Researcher: The target is a virulence protein from Piscirickettsia salmonis: MDIKRIDHIVLTVKDIDVTLDFYTGVLGMEAATITRKNSVRDMQVLKFGNQRMNLHEYGNERQPNAAQALPGSQDLCFVVDVSIDNVIARLEKLNIKIEFGPVIIPGAVGQMESVFIRDPRCEPWSAKHGVSRPR

The starting nanobody, numbered sequentially along its chain, is: DVQLVESGGGVVQPGGSLRLSCVASGYTSGIAVMGWYRQAPGKEREKVAHITSDGSTLYADSAKGRFTISRDESKNTVYLQMNSLRPEDTAAYYCRAVDFNLRKKYWGQGTLVTVSS

Modeller: All structures and effects here come from computational predictions assessed at the binding interface, not from measurements.

Researcher: What does R to S at position 103, in CDR3, do?

Modeller: It is predicted to be tolerated, and the starting design stays. Arginine hydrogen-bonds to the backbone of target C122, and serine bonds to that of R121 instead, which may compensate. Elsewhere, binder I31 and H50 gain hydrogen bonds, while S56 loses one.

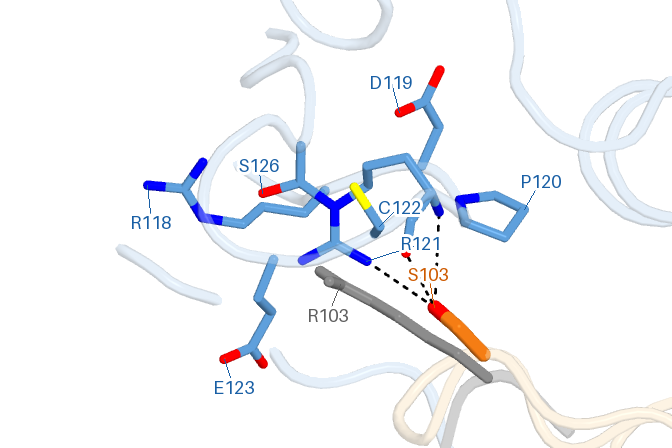
R to S at position 103 near target R121 and C122, with the old side chain gray, the new one orange and target residues blue. The close-ups each come from a single predicted structure, whose polar contacts are dashed; a bond that most other predictions lack is treated as absent in the text.

Researcher: And K to F at position 105, also in CDR3?

Modeller: That is predicted to be severely damaging. Lysine forms a salt bridge with target D15 and rests against V18, whereas the variant has no reliable binding pose. An uncharged ring probably suits this acidic patch poorly.

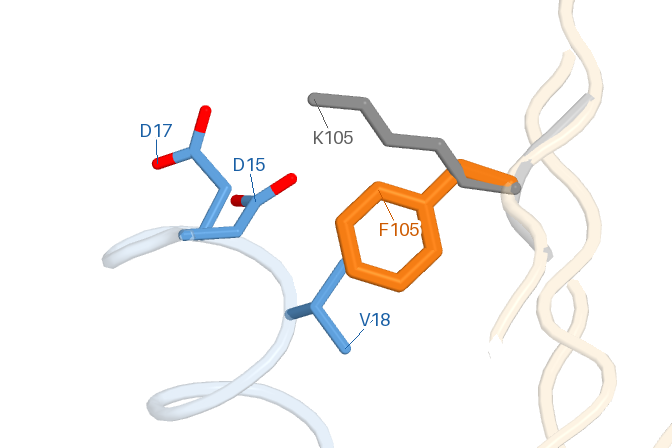
K to F at position 105, overlaid on the earlier pose, with target D15, D17 and V18.

Researcher: What about S to T at position 29, in CDR1?

Modeller: The edit is predicted to be tolerated, with no real gain, so serine stays. Serine only grazes target N95. Threonine hydrogen-bonds to it through the binder's backbone, so the added methyl seems to matter little.

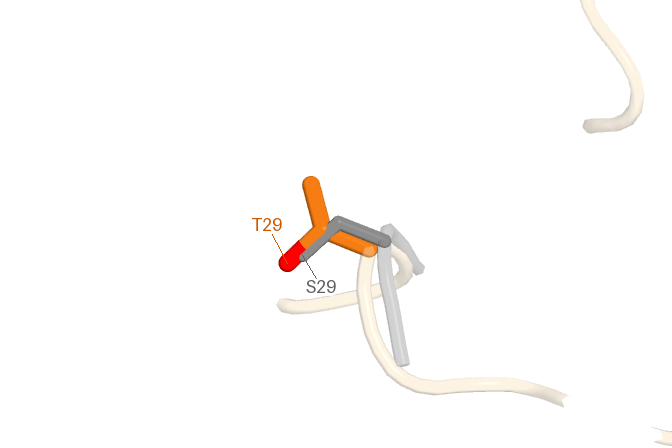
S to T at position 29, with no target residue close enough to be drawn.

Researcher: Next is N to R at position 101, in CDR3.

Modeller: This is predicted to be advantageous and becomes the best design so far. Asparagine's hydrogen bonds to the backbone of target N95 and K97 give way to arginine lying against those residues. Binder A32 gains contact with target L94, while binder D54 loses it and F100 leaves target P120. These exchanges don't clearly explain the gain.

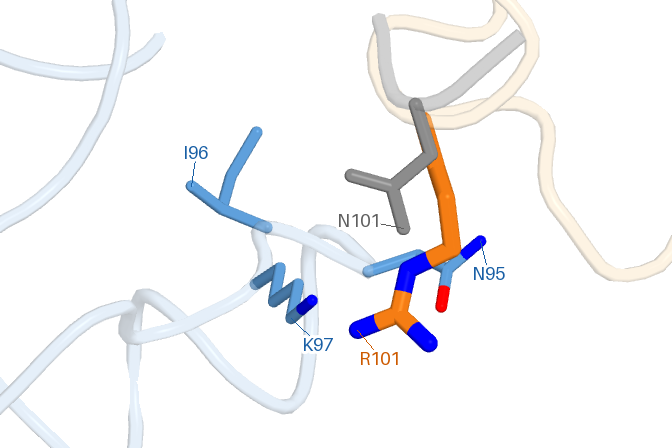
N to R at position 101, beside target N95, I96 and K97.

Researcher: With R101 in place, how does R to Y at position 103 fare?

Modeller: It is predicted to be damaging. In this design, binder R103 forms a salt bridge with target E123. Tyrosine instead leans on target P120 and R121, and binder F100 regains P120, but that packing apparently cannot replace the polar contact.

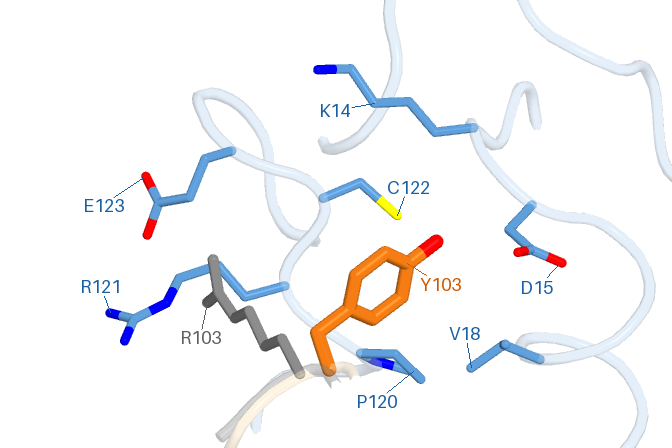
R to Y at position 103, near target P120, R121 and E123.

Researcher: What happens with S to R at position 53, in CDR2?

Modeller: The effect is predicted to be severely damaging. Serine hydrogen-bonds to the backbone of target K93, and with arginine no dependable pose emerges. A long, positive side chain may be hard to fit so near the backbone, beside a lysine.

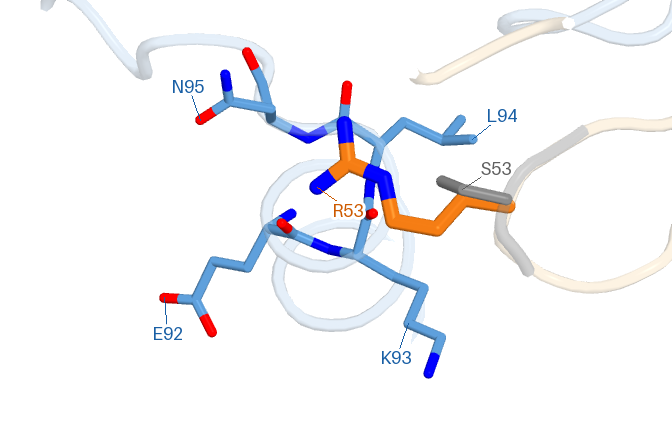
S to R at position 53, overlaid on the earlier pose, with target E92 through N95.

Researcher: And R to G at position 103?

Modeller: Glycine is predicted to be damaging. The salt bridge to target E123 disappears, leaving only faint contact with P120 through C122. Binder F100 also loses target V18, and R101 loses target N95, so removing the side chain may loosen the loop.

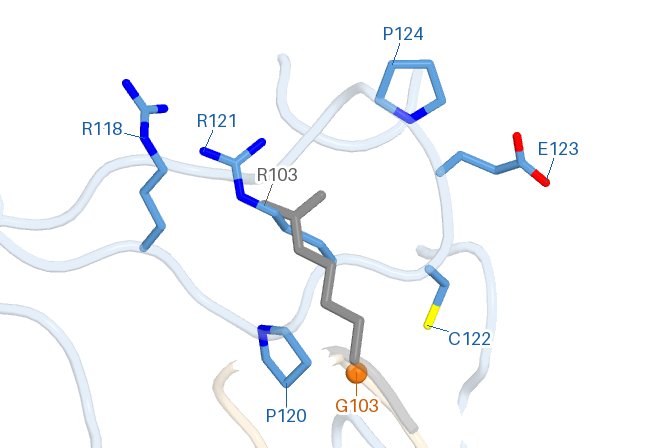
R to G at position 103, near target P120 through E123.

Researcher: How about F to W at position 100, in CDR3?

Modeller: That is predicted to be highly damaging. Phenylalanine sits among target V18, D21, F22, V26 and I96, a mostly hydrophobic pocket. Tryptophan yields no convincing pose, which suggests that its larger ring doesn't fit.

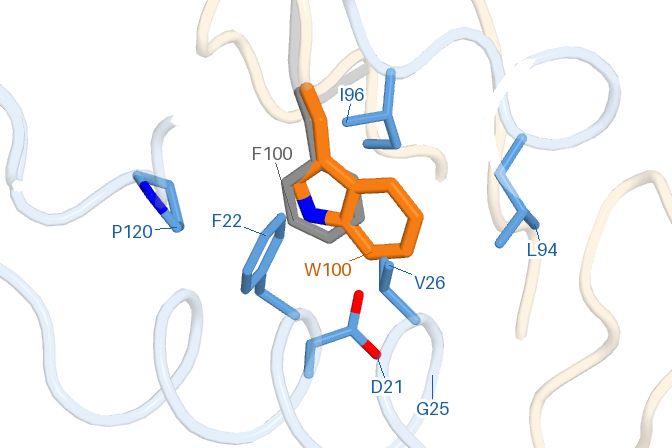
F to W at position 100, among target D21, F22, V26 and I96.

Researcher: What does L to P at position 58, in CDR2, do?

Modeller: It too is predicted to be severely damaging. Leucine rests on target T24, and the proline variant cannot be placed reliably. Proline restricts the backbone and lacks an amide hydrogen, so it may distort the binder's strand.

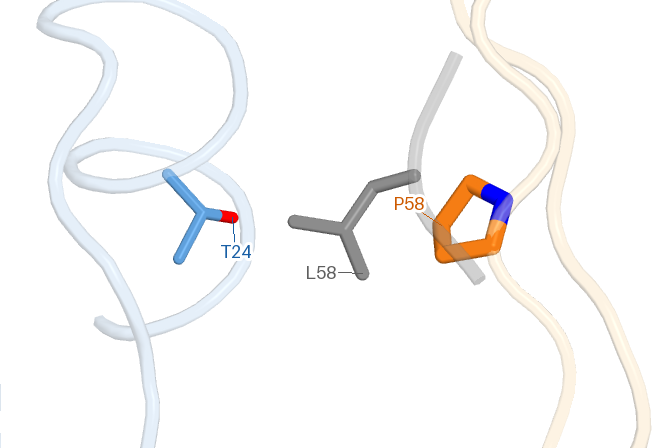
L to P at position 58, beside target T24.

Researcher: What about R to W at position 103?

Modeller: Tryptophan is predicted to be damaging. It trades the salt bridge with target E123 for packing against R118, D119 and P120. Binder R96 and K105 gain salt bridges to target D17, but F100 loses target V18. As with tyrosine, packing seems a poor substitute for a polar contact.

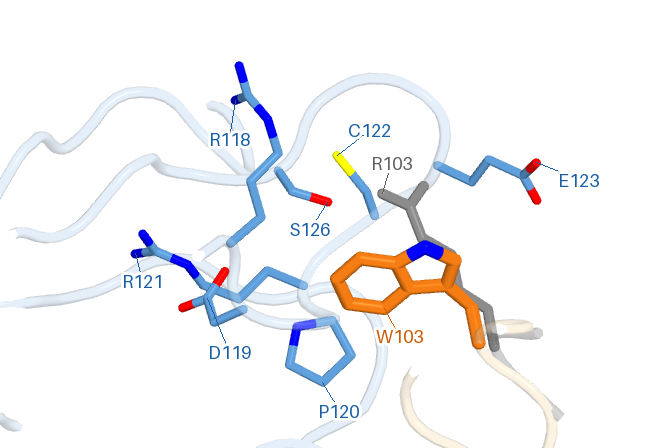
R to W at position 103, near target R118, D119, P120 and E123.

Researcher: And R to H at position 103?

Modeller: This is predicted to be tolerated, though the best design so far keeps arginine. Histidine lies against target E123 and hydrogen-bonds to it, while binder F100 regains target P120. Together with serine earlier, this suggests that a hydrogen bond to this loop can stand in for arginine's contact.

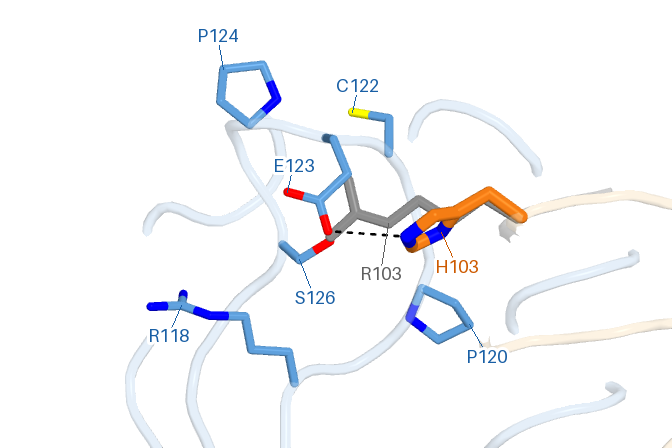
R to H at position 103, near target P120, C122 and E123.

Researcher: How does S to W at position 53 fare?

Modeller: It is predicted to be damaging, though less so than arginine. The hydrogen bond to the backbone of target K93 is lost, and the ring merely brushes K93 and L94. The site seems to have little use for bulk.

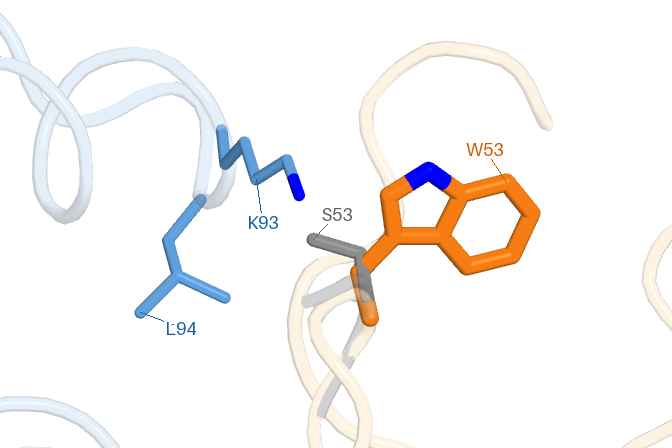
S to W at position 53, beside target K93 and L94.

Researcher: What about A to L at position 32, in CDR1, together with L to F at position 58?

Modeller: The pair is predicted to be severely damaging. Binder A32 touches target L94 and binder L58 touches target T24, but with both enlarged there is no trustworthy pose. Crowding is plausible, although neither edit can be blamed individually.

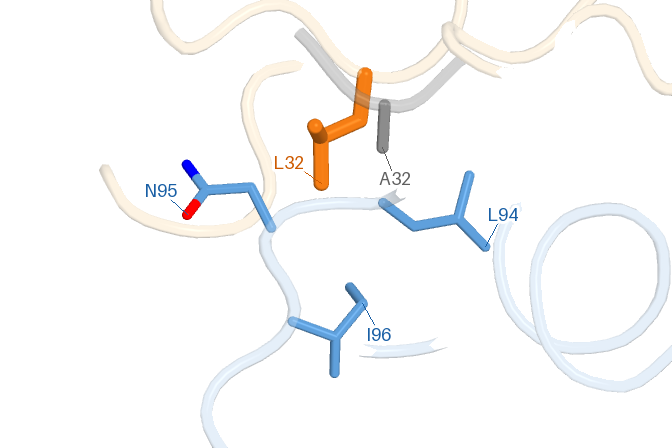
A to L at position 32, near target L94, N95 and I96.

Researcher: And T to W at position 52 with S to T at position 53, both in CDR2?

Modeller: Together they are predicted to be advantageous, giving a new best design so far. Binder T52 touches only target G25, whereas tryptophan spans D21, G25 and L94 and hydrogen-bonds to the backbone of D21. Binder T53 keeps the bond to the backbone of target K93.

Elsewhere, the backbones of binder S29 and I31 bond to target N95, and framework Y37 bonds to target D17. Binder A32, L58 and R96 lose their packing against target L94, T24 and D17, respectively. Broader coverage of the helices plausibly helps, but the credit belongs to the pair.

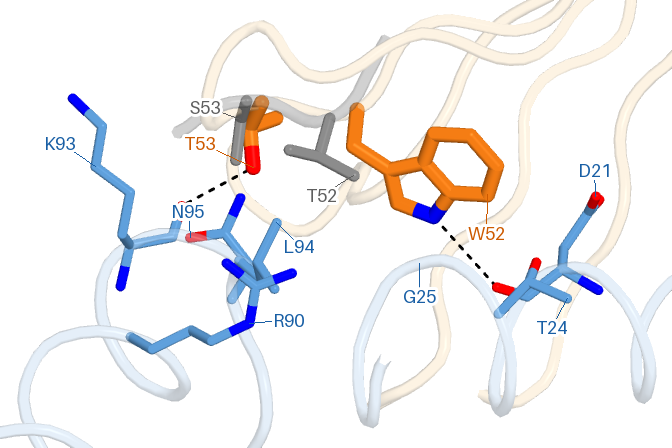
T to W at position 52 and S to T at position 53, with target D21, G25, K93 and L94.

Researcher: With W52 and T53 in place, what does R to N at position 101 do?

Modeller: The reversal is predicted to be advantageous and is kept. Arginine lies against target N95 and K97, while asparagine restores hydrogen bonds to their backbone and also contacts I96 and K97. Since the opposite edit helps earlier, the preference here appears to depend on the surrounding design, perhaps through how CDR2 seats the binder.

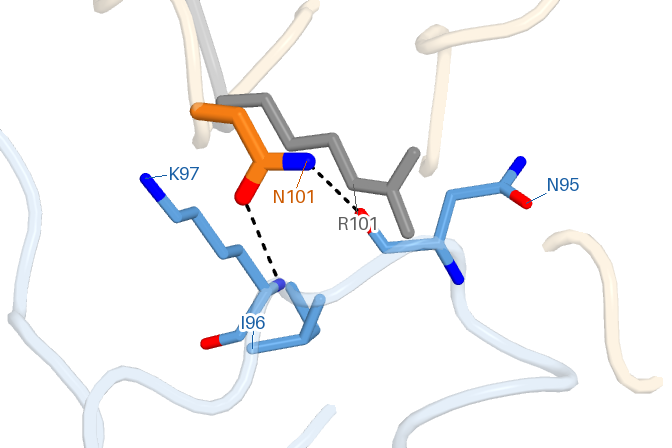
R to N at position 101, beside target N95, I96 and K97.

Researcher: Which design is best overall?

Modeller: That one, which differs from the start only by W52 and T53. It is predicted to be far better than the start, with moderate confidence in its interface: DVQLVESGGGVVQPGGSLRLSCVASGYTSGIAVMGWYRQAPGKEREKVAHIWTDGSTLYADSAKGRFTISRDESKNTVYLQMNSLRPEDTAAYYCRAVDFNLRKKYWGQGTLVTVSS

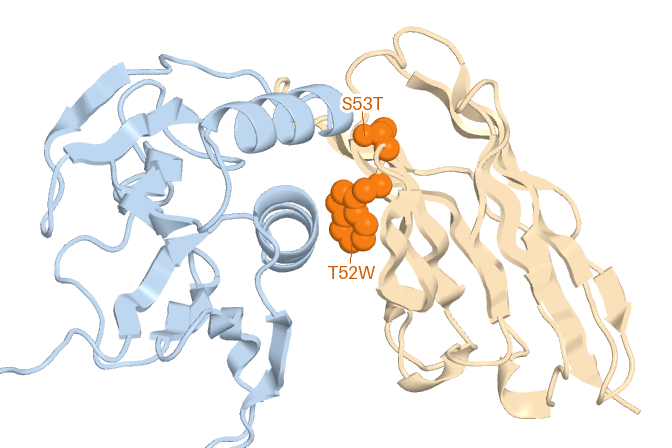
The whole final complex, with the target pale blue, the binder pale orange and side chains that differ from the start as orange spheres.

Researcher: So what does this target want from a binder?

Modeller: The predictions favor phenylalanine at binder position 100, in the hydrophobic pocket around target V18, F22, V26 and I96. In CDR2, they favor tryptophan at 52, across target D21, G25 and L94, paired with a small hydroxyl side chain at 53 that reaches the backbone of target K93. Alongside that pair, asparagine is preferred at 101.

Complementary charges surround this core in the model. Binder K47 and R96 meet target D17 and D21, binder K105 meets target D15, and binder D54 meets target R90, although only K105 is probed by an edit. Binder position 103 accepts arginine, histidine or serine, but the final model puts its arginine near the like-charged target R118, so that contact is unsettled.

The predictions argue against tryptophan at binder position 100, phenylalanine at 105, long or bulky side chains at 53, proline at 58, glycine or large aromatics at 103, and enlarging 32 and 58 together.